# Substitutions in a minibinder against a Deferribacter metal dependent phosphohydrolase

The target is a metal dependent phosphohydrolase from Deferribacter.

Target sequence: MKFDSQMIIEKAKEIPPLPQIATRVLSIMRKDDYSLSEVVYLVSKDLALTAEILKMANSAIFSPKEEIKDLRHAIVILGEKNLKNLLIALSMKSYFYNDESKIELAKKIWEHSLCVAILMRILAKEVNVDTGDAFLLGILHDIGKVIFLLTTPFYDEIVNITKKSNTNSIEIESNLIGFNHAEIGGYVLSKWGLPELFYEKVYYHHVASMYKKDDLITLLVLSNCLVNRKNIGLNIFDEEAFNLANEKLKFSDELISEALSHFDEIYAVEKELFEGA

Starting binder sequence: MEEVAARFIQLLAYLIWEYQQVARDESLSDEEREREAEEVMERFVKFVQLFMRIARRFEEEERRRR

Predicted complex (target, then binder):
């Protein structure tokens, strides 16, 4: 992966820092010998974050076999991979809401990201993709839009033009800014210390030659297209990307319809999770 | 269509402003200033070309509706 654009590097110097809790979570998880119990202990001291994690863990998204009462109980019920990735994802949620003056767009980016994460979890069962990895990648894939929201004074005009002109945001971003949200998102996730599994997929999720690299990025591309087709988020439906991704995954129309029906049920029941703080 | 054009004009104005900031930046060498100004100008041209393509698409869609 090549992060050789000087424009991306300079833009990354302008970004707000990660929340301290997210930095500490990632720092612990980079250690070869960390225990998930160590991360759970750290997060448990943040009562608001713990409440959000438990609310998500008990939701229809995860459908636990029994009510999860605390984060240690979550290890047993969800398993280590699901809980690990949920802890990372939600420790970063406040970054989406870093600026109160931007809350309307921040809410839309969060909603889209969570919708992609949900759909990826549903569809991950049909391919060789870990549902925890699918969830985290879905949450993080548009972090570059949050970065633009926080650092680019005219980002709201990019959003308005995307929808009103029916033009993919990648075209507008690339021609106006010189790089796109996938590129800055992947770069910044790498600098924050996320594994290559995630930052590579984020960087390439709008690069057509990479759509078929593996099932995880292909699932991200397909799920992102389907959520955009539902008009959830800041971008438009990319039919070409959808078709290329589905050449690899070979999902039937019936399977997609069933997955979207399941998604719609979760979306209707869990509306509170799509709202901000 | 008029609303899209107005927003494009606002973004073009922002690129002009960026060009002026580069031109006024005394912390840059003359070579750095020229290179960065050319880069902003390249983005300006590309963005105008994008707008022209979008505008033609809107005109074609309006003719199909009446």
């Amino acid at each position: 992966m090549k992060f050789d654009s000087q424009m991306i590097i300079e833009k990354a110097k302008e970004i707000p820092p990660l929340p301290q809790i997210a930095t500490r979570v990632l720092s612990i998880m980079r250690k070869d010998d960390y225990s998930l119990s160590e991360v759970v202990y750290l997060v448990s001291k943040d009562l608001a974050l713990t409440a959000e994690i438990l609310k998500m863990a008990n939701s229809a998204i995860f459908s636990p076999k029994e009510e999860i009462k605390d984060l240690r109980h979550a290890i047993v019920i969800l398993g280590e991979k699901n809980l690990k990735n949920l802890l990372i994802a939600l420790s970063m949620k406040s970054y989406f809401y870093n600026d109160e003056s931007k809350i309307e767009l921040a809410k839309k980016i969060w909603e889209h990201s969570l919708c992609v994460a949900i759909l990826m979890r549903i569809l991950a069962k049909e391919v060789n993709v870990d549902t925890g990895d699918a969830f985290l990648l879905g949450i993080l894939h548009d972090i570059g839009k949050v970065i633009f929201l926080l650092t680019t004074p005219f980002y709201d005009e990019i959003v308005n033009i995307t929808k009103k002109s029916n033009t993919n945001s990648i075209e507008i971003e690339s021609n106006l800014i010189g790089f796109n949200h996938a590129e800055i998102g992947g770069y910044v996730l790498s600098k924050w210390g996320l594994p290559e599994l995630f930052y590579e997929k984020v960087y390439y999720h709008h690069v057509a030659s990479m759509y078929k690299k593996d099932d995880l990025i292909t699932l991200l591309v397909l799920s992102n297209c389907l959520v955009n087709r539902k008009n959830i988020g800041l971008n438009i439906f990319d039919e070409e990307a959808f078709n290329l991704a589905n050449e690899k995954l070979k999902f039937s129309d019936e399977l997609i319809s069933e997955a979207l029906s399941h998604f719609d049920e979760i979306y209707a029941v869990e509306k509170e999770l799509f709202e901000g703080a | 269509m008029e609303e899209v054009a107005a927003r494009f004009i606002q973004l073009l104005a922002y690129l002009i402003w960026e060009y002026q900031q580069v031109a006024r930046d005394e912390s840059l060498s003359d070579e750095e200033r020229e290179r960065e100004a050319e880069e902003v100008m390249e983005r300006f041209v590309k963005f105008v070309q994008l707008f022209m393509r979008i505008a033609r698409r809107f005109e074609e869609e309006e003719r199909r509706r009446r």

All complexes described here are computed models, and all binding outcomes are predictions drawn from them rather than measurements.

## Round 1: R57M

After R57M, the predicted interface is less stable than that of the starting design, which serves as the first template. In binder helix 2, Arg57 hydrogen-bonds to target Thr167 and to the backbone of Ser165 and Asn166. A methionine side chain cannot donate these bonds, which may explain why the variant has no reliable placement on the target. Arg57 stays.

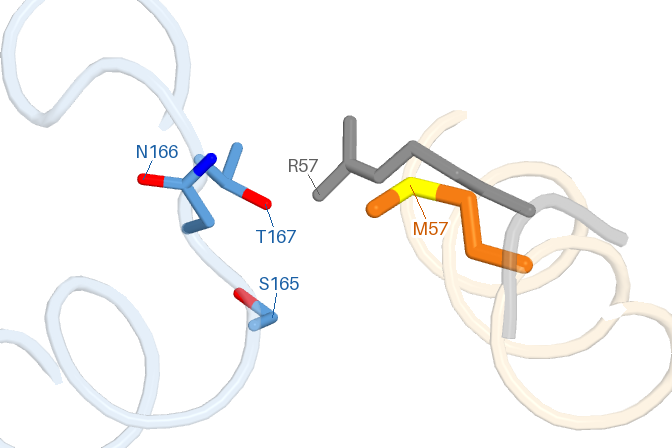
R57M beside target Ser165, Asn166 and Thr167, with the old side chain in gray, the new one in orange and target residues in blue. Dashes in these pictures mark polar contacts in a single prediction; the text follows the consensus of the predictions, so the two can differ.

## Round 2: R53V

Following R53V, the target is expected to be bound less well than by the template. Binder Arg53 forms a salt bridge with target Glu171, which the short, uncharged valine cannot replace. The variant's position is uncertain, so loss of this pairing is only a likely cause. The substitution is dropped.

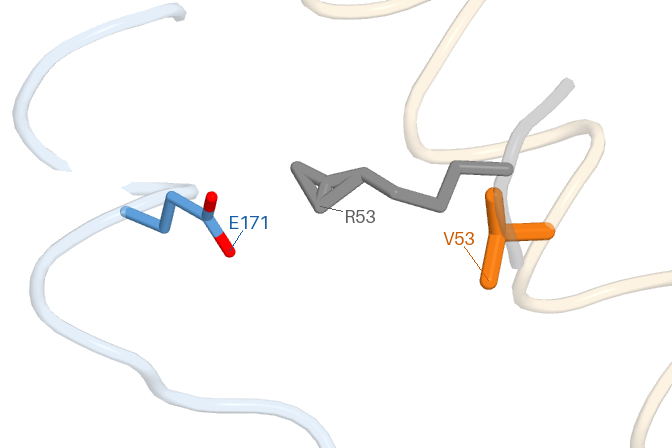
R53V shown with target Glu171.

## Round 3: F47M

If F47M is introduced, the predicted verdict is essentially no change in binding. Methionine rests against target Asn175 and Leu176 as binder Phe47 does, suggesting that an aromatic ring is dispensable here. Binder Arg43 and Lys46 add contacts with Asn175 without evident benefit, and the template is unchanged.

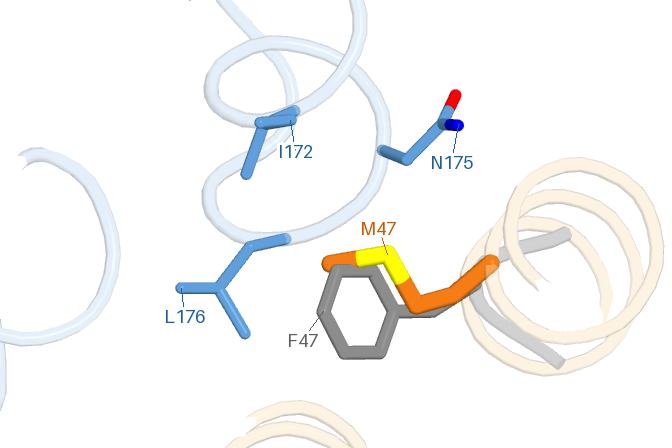
F47M among target Ile172, Asn175 and Leu176.

## Round 4: F8W

Under F8W, the modelled interface becomes weaker. Phe8, in binder helix 1, only grazes target Ile161, and the tryptophan variant cannot be docked with confidence. The larger ring may be hard to accommodate, but the contacts do not establish a cause. Phe8 is kept.

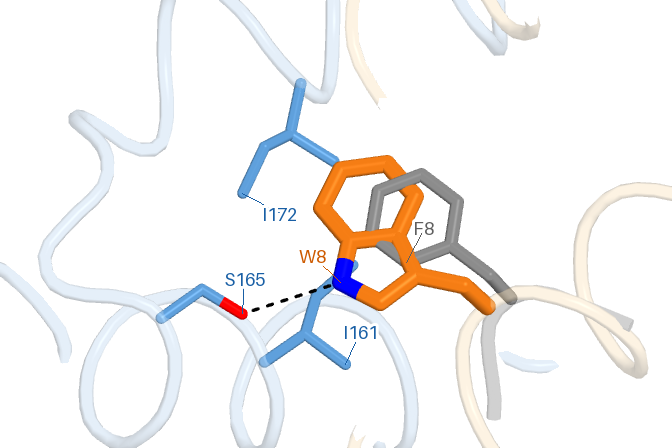
F8W near target Ile161, Ser165 and Ile172.

## Round 5: E3L

By the model's reckoning, the E3L variant is a weaker binder than the template. Binder Glu3 lies against target Lys164 and pairs with its charge, whereas leucine yields no well-defined complex. A hydrophobic side chain plausibly suits these polar surroundings poorly, and it is not adopted.

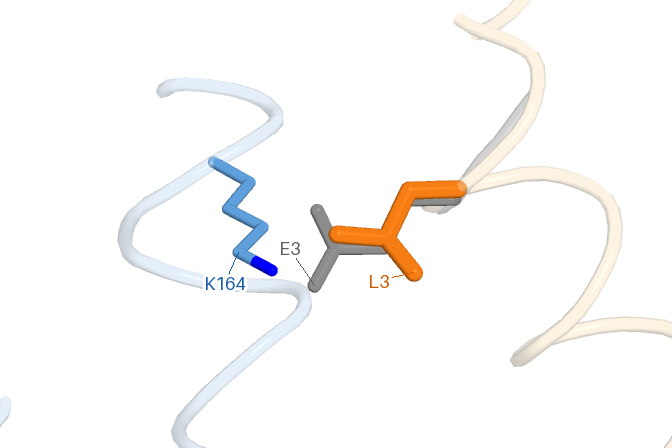
E3L next to target Lys164.

## Round 6: R7S

The computed interface after R7S is far more stable. Binder Arg7 forms a salt bridge with target Glu157 and touches Asn160, but it also brings a positive charge close to target Lys164. Serine hydrogen-bonds to Glu157 and Asn160 and fits against Glu157 and Ile161. Relief of the repulsion and a closer fit probably outweigh the loss of the salt bridge and of the bond from binder Arg57 to the target's Asn166 backbone. This variant becomes the template.

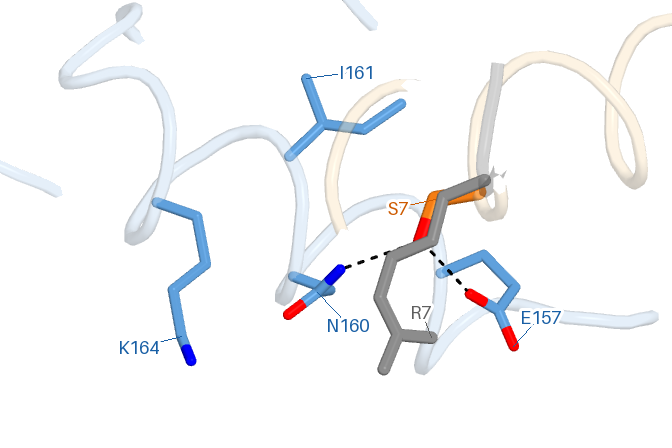
R7S with target Glu157, Asn160, Ile161 and Lys164.

## Round 7: Q10K/E36R

Following Q10K/E36R, the target is predicted to be bound better than by the template. Binder Lys10 keeps the glutamine's contact with target Glu157 and adds a salt bridge to it. Binder Glu36 has no persistent partner on the target, while its replacement, Arg36, just reaches target Glu10. The model also regains the salt bridge from binder Arg53 to target Glu171. Both substitutions bring positive charge toward acidic residues, but their contributions cannot be separated. Both are carried forward.

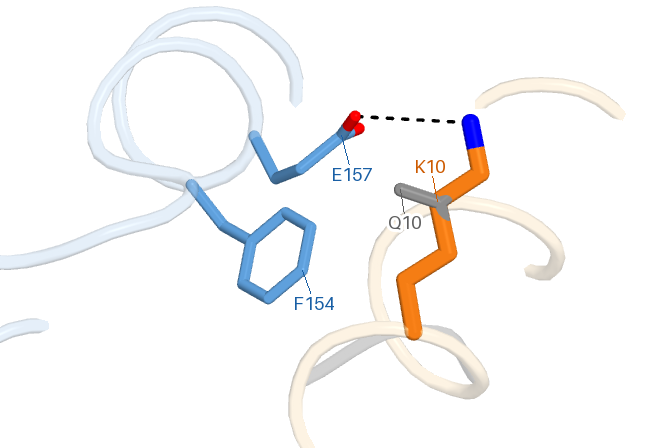
Q10K beside target Phe154 and Glu157.

## Round 8: Y14I/R43M

With Y14I/R43M introduced, the computed verdict is a large impairment of binding. In the template, Tyr14 covers the target loop residues Pro153 and Phe154. Binder Arg43 lies along target Met7, Ile177 and Gly178 and hydrogen-bonds to the Leu176 backbone. The variant has no dependable binding mode, and losing the aromatic ring, the guanidinium group or both could be responsible. Neither substitution is kept.

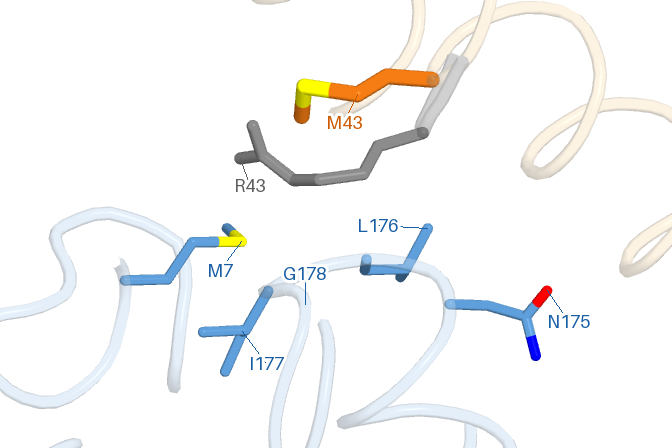
R43M with target Met7, Asn175, Leu176, Ile177 and Gly178.

## Round 9: L11V

Under L11V, the interface is expected to weaken. Valine still meets target Phe154, Glu157 and Leu176, as binder Leu11 does. On the other helix, however, binder Arg43 loses contact with target Met7 and Ile177, and binder Phe47 with Asn175. The shorter, β-branched side chain may alter how the helices sit on the target. Leu11 remains.

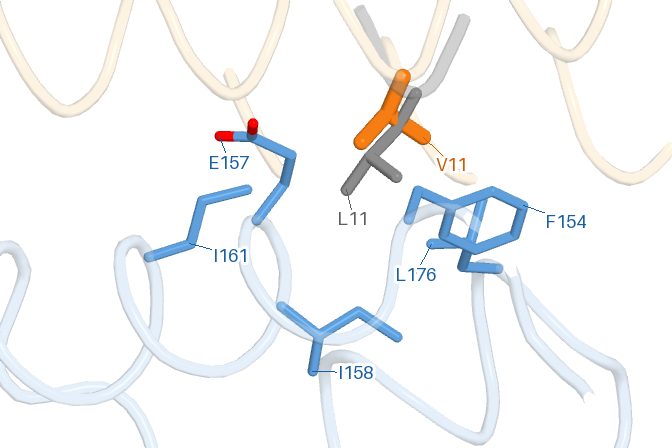
L11V among target Phe154, Glu157, Ile158, Ile161 and Leu176.

## Round 10: E3S

The model rates the E3S variant about as good a binder as the template. Serine gives up the packing and salt bridge between binder Glu3 and target Lys164, but keeps the backbone hydrogen bond to target Asn160 and bonds to it through its side chain too. One polar interaction apparently compensates for another. The template retains Glu3.

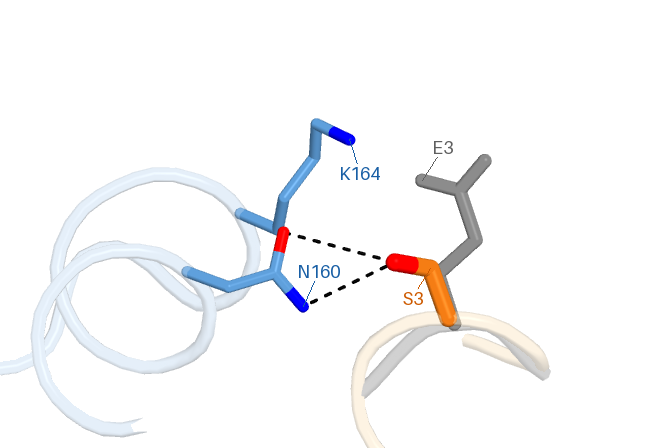
E3S near target Asn160 and Lys164.

## Round 11: E3D

After E3D, the modelled interface is about as stable as before. Aspartate preserves the salt bridge to target Lys164, though it lacks the glutamate's packing there and its backbone hydrogen bond to target Asn160. Taken with E3L and E3S, this suggests that polarity matters more at binder position 3 than any particular contact. The template is unchanged.

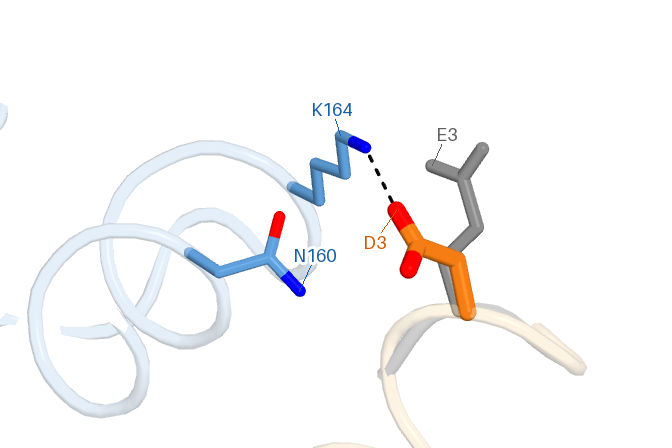
E3D shown with target Asn160 and Lys164.

## Round 12: L50K

Following L50K, predicted binding is far worse than with the template. Binder Leu50 sits against target Glu171 and Ile172. Lysine forms a salt bridge with Glu171 but leaves Ile172, and binder Phe8 loses its packing against target Ile161. The new charge pair and an added contact from binder Arg43 to target Asn175 seem a poor exchange for this hydrophobic packing. Leu50 stays.

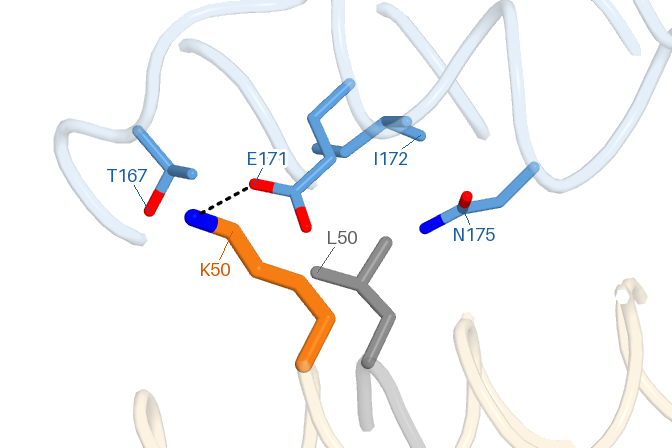
L50K with target Thr167, Glu171, Ile172 and Asn175.

## Round 13: F47Q

If F47Q is introduced, the predicted verdict is improved binding. Binder Phe47 simply rests on target Asn175 and Leu176, whereas glutamine stays against Asn175 and hydrogen-bonds both to it and to the Ile172 backbone. Since methionine makes little difference here, the amide's hydrogen bonds are the likely advantage. Other contacts shift as well: binder Lys10 and Leu11 reach target Phe154 and Ile161, respectively, while binder Arg43 parts from target Met7. Gln47 enters the template.

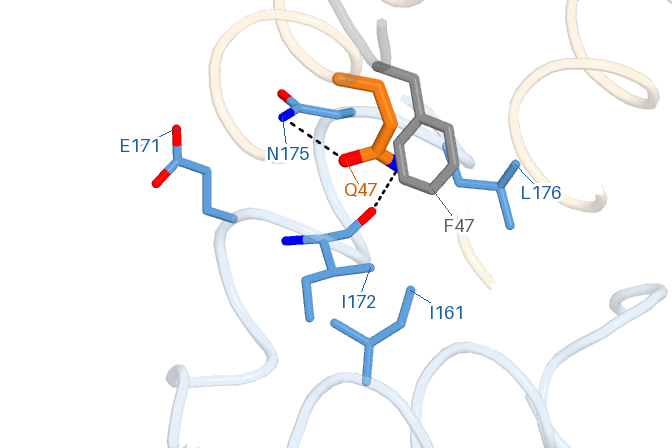
F47Q among target Ile161, Glu171, Ile172, Asn175 and Leu176.

## Round 14: F58M

Under F58M, the computed interface becomes neither appreciably stronger nor weaker. Methionine takes over the contact between binder Phe58 and target Ser165, although binder Ile54 loses its own contact with that serine. The ring appears unnecessary, but with nothing gained, Phe58 is retained.

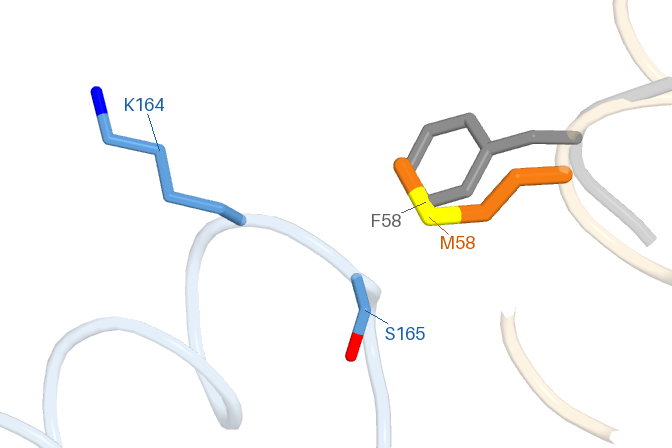
F58M beside target Lys164 and Ser165.

## Round 15: L15V

By the model's estimate, the L15V variant is a much weaker binder than the template. Binder Leu15 reaches target Leu176, while valine makes no lasting contact with the target. Binder Leu11 also loses target Ile161 and Leu176, meeting Ile158 instead, and binder Lys10 leaves Phe154. Shortening the side chain probably unsettles the hydrophobic packing of helix 1, which new contacts from binder Gln47 and Leu50 do not offset. The substitution is discarded.

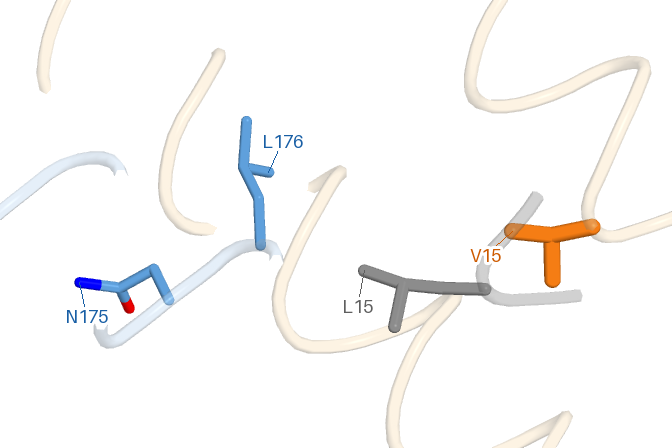
L15V near target Asn175 and Leu176.

## Round 16: R43Y/R53K

The interface after R43Y/R53K is predicted to be far less stable. Tyrosine loses the hydrogen bond from binder Arg43 to the target's Leu176 backbone and only brushes the surrounding residues. Binder Lys53 preserves the salt bridge to target Glu171, while binder Lys10 and Leu11 shift as in round 15. The contacts point toward position 43, although neither substitution is tested alone. Both arginines stay.

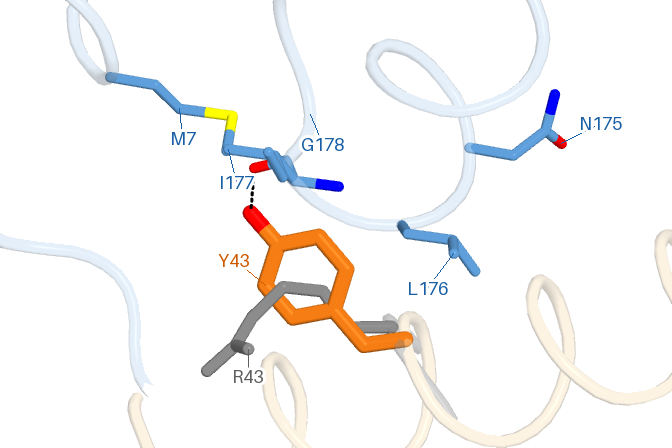
R43Y with target Met7, Asn175, Leu176, Ile177 and Gly178, the old binder superimposed on the new pose.

## Round 17: V4H/R53N

Following V4H/R53N, the target is expected to be bound far less well than by the template. Histidine keeps the packing of binder Val4 against target Lys164 and Ser165 and adds hydrogen bonds to their backbone. Binder Asn53, however, loses the arginine's salt bridge to target Glu171, and binder Ser7 and Lys10 lose packing against Glu157. A cost at position 53 would agree with R53V, but the bulkier histidine may also displace helix 1. Neither substitution is adopted.

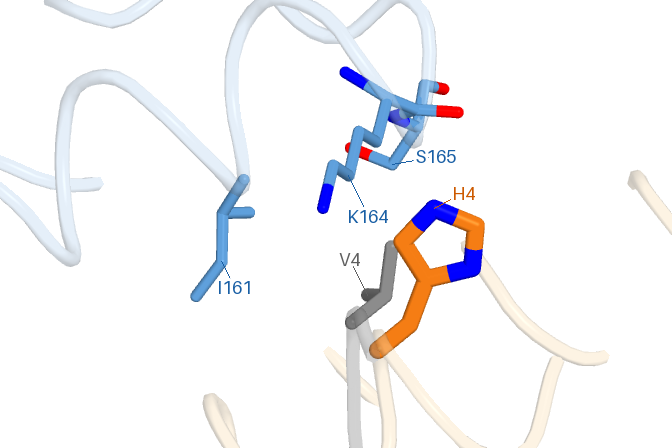
V4H beside target Ile161, Lys164 and Ser165.

## Final design and the target's preferences

The best design overall carries R7S/Q10K/E36R/F47Q. Its interface is modelled with confidence, and it is predicted to bind far better than the starting design.

Final binder sequence: MEEVAASFIKLLAYLIWEYQQVARDESLSDEERERRAEEVMERFVKQVQLFMRIARRFEEEERRRR

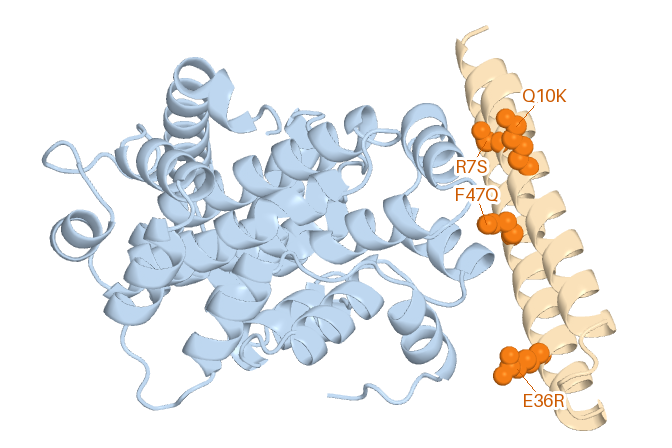
The whole final complex, with the target in pale blue, the binder in pale orange and the side chains that differ from the start as orange spheres.

The predictions favor a hydrophobic center in which binder Leu11, Leu15 and Leu50, together with Phe8, cover target Ile161, Ile172 and Leu176. Beside it, they favor neutral hydrogen-bonding side chains: a small serine at binder position 7 for target Glu157 and Asn160, and glutamine at 47 for target Asn175 and the Ile172 backbone.

Around this center, the models prefer binder Arg53 opposite target Glu171 and Arg57 at the target's Ser165 to Thr167 segment. Binder Lys10 and Arg36, which form salt bridges with target Glu157 and Glu10 in the final complex, are supported only as a pair. The evidence for keeping binder Tyr14 and Arg43 likewise comes from combined substitutions. Binder position 3 accepts glutamate, aspartate or serine, and position 58 accepts phenylalanine or methionine.

The predictions disfavor shortening binder Leu11 or Leu15 to valine, enlarging Phe8 to tryptophan, placing a long cation at position 7 near target Lys164, and putting hydrophobic side chains at positions 3, 53 or 57. They also argue against trading the hydrophobic packing of position 50 for a salt bridge.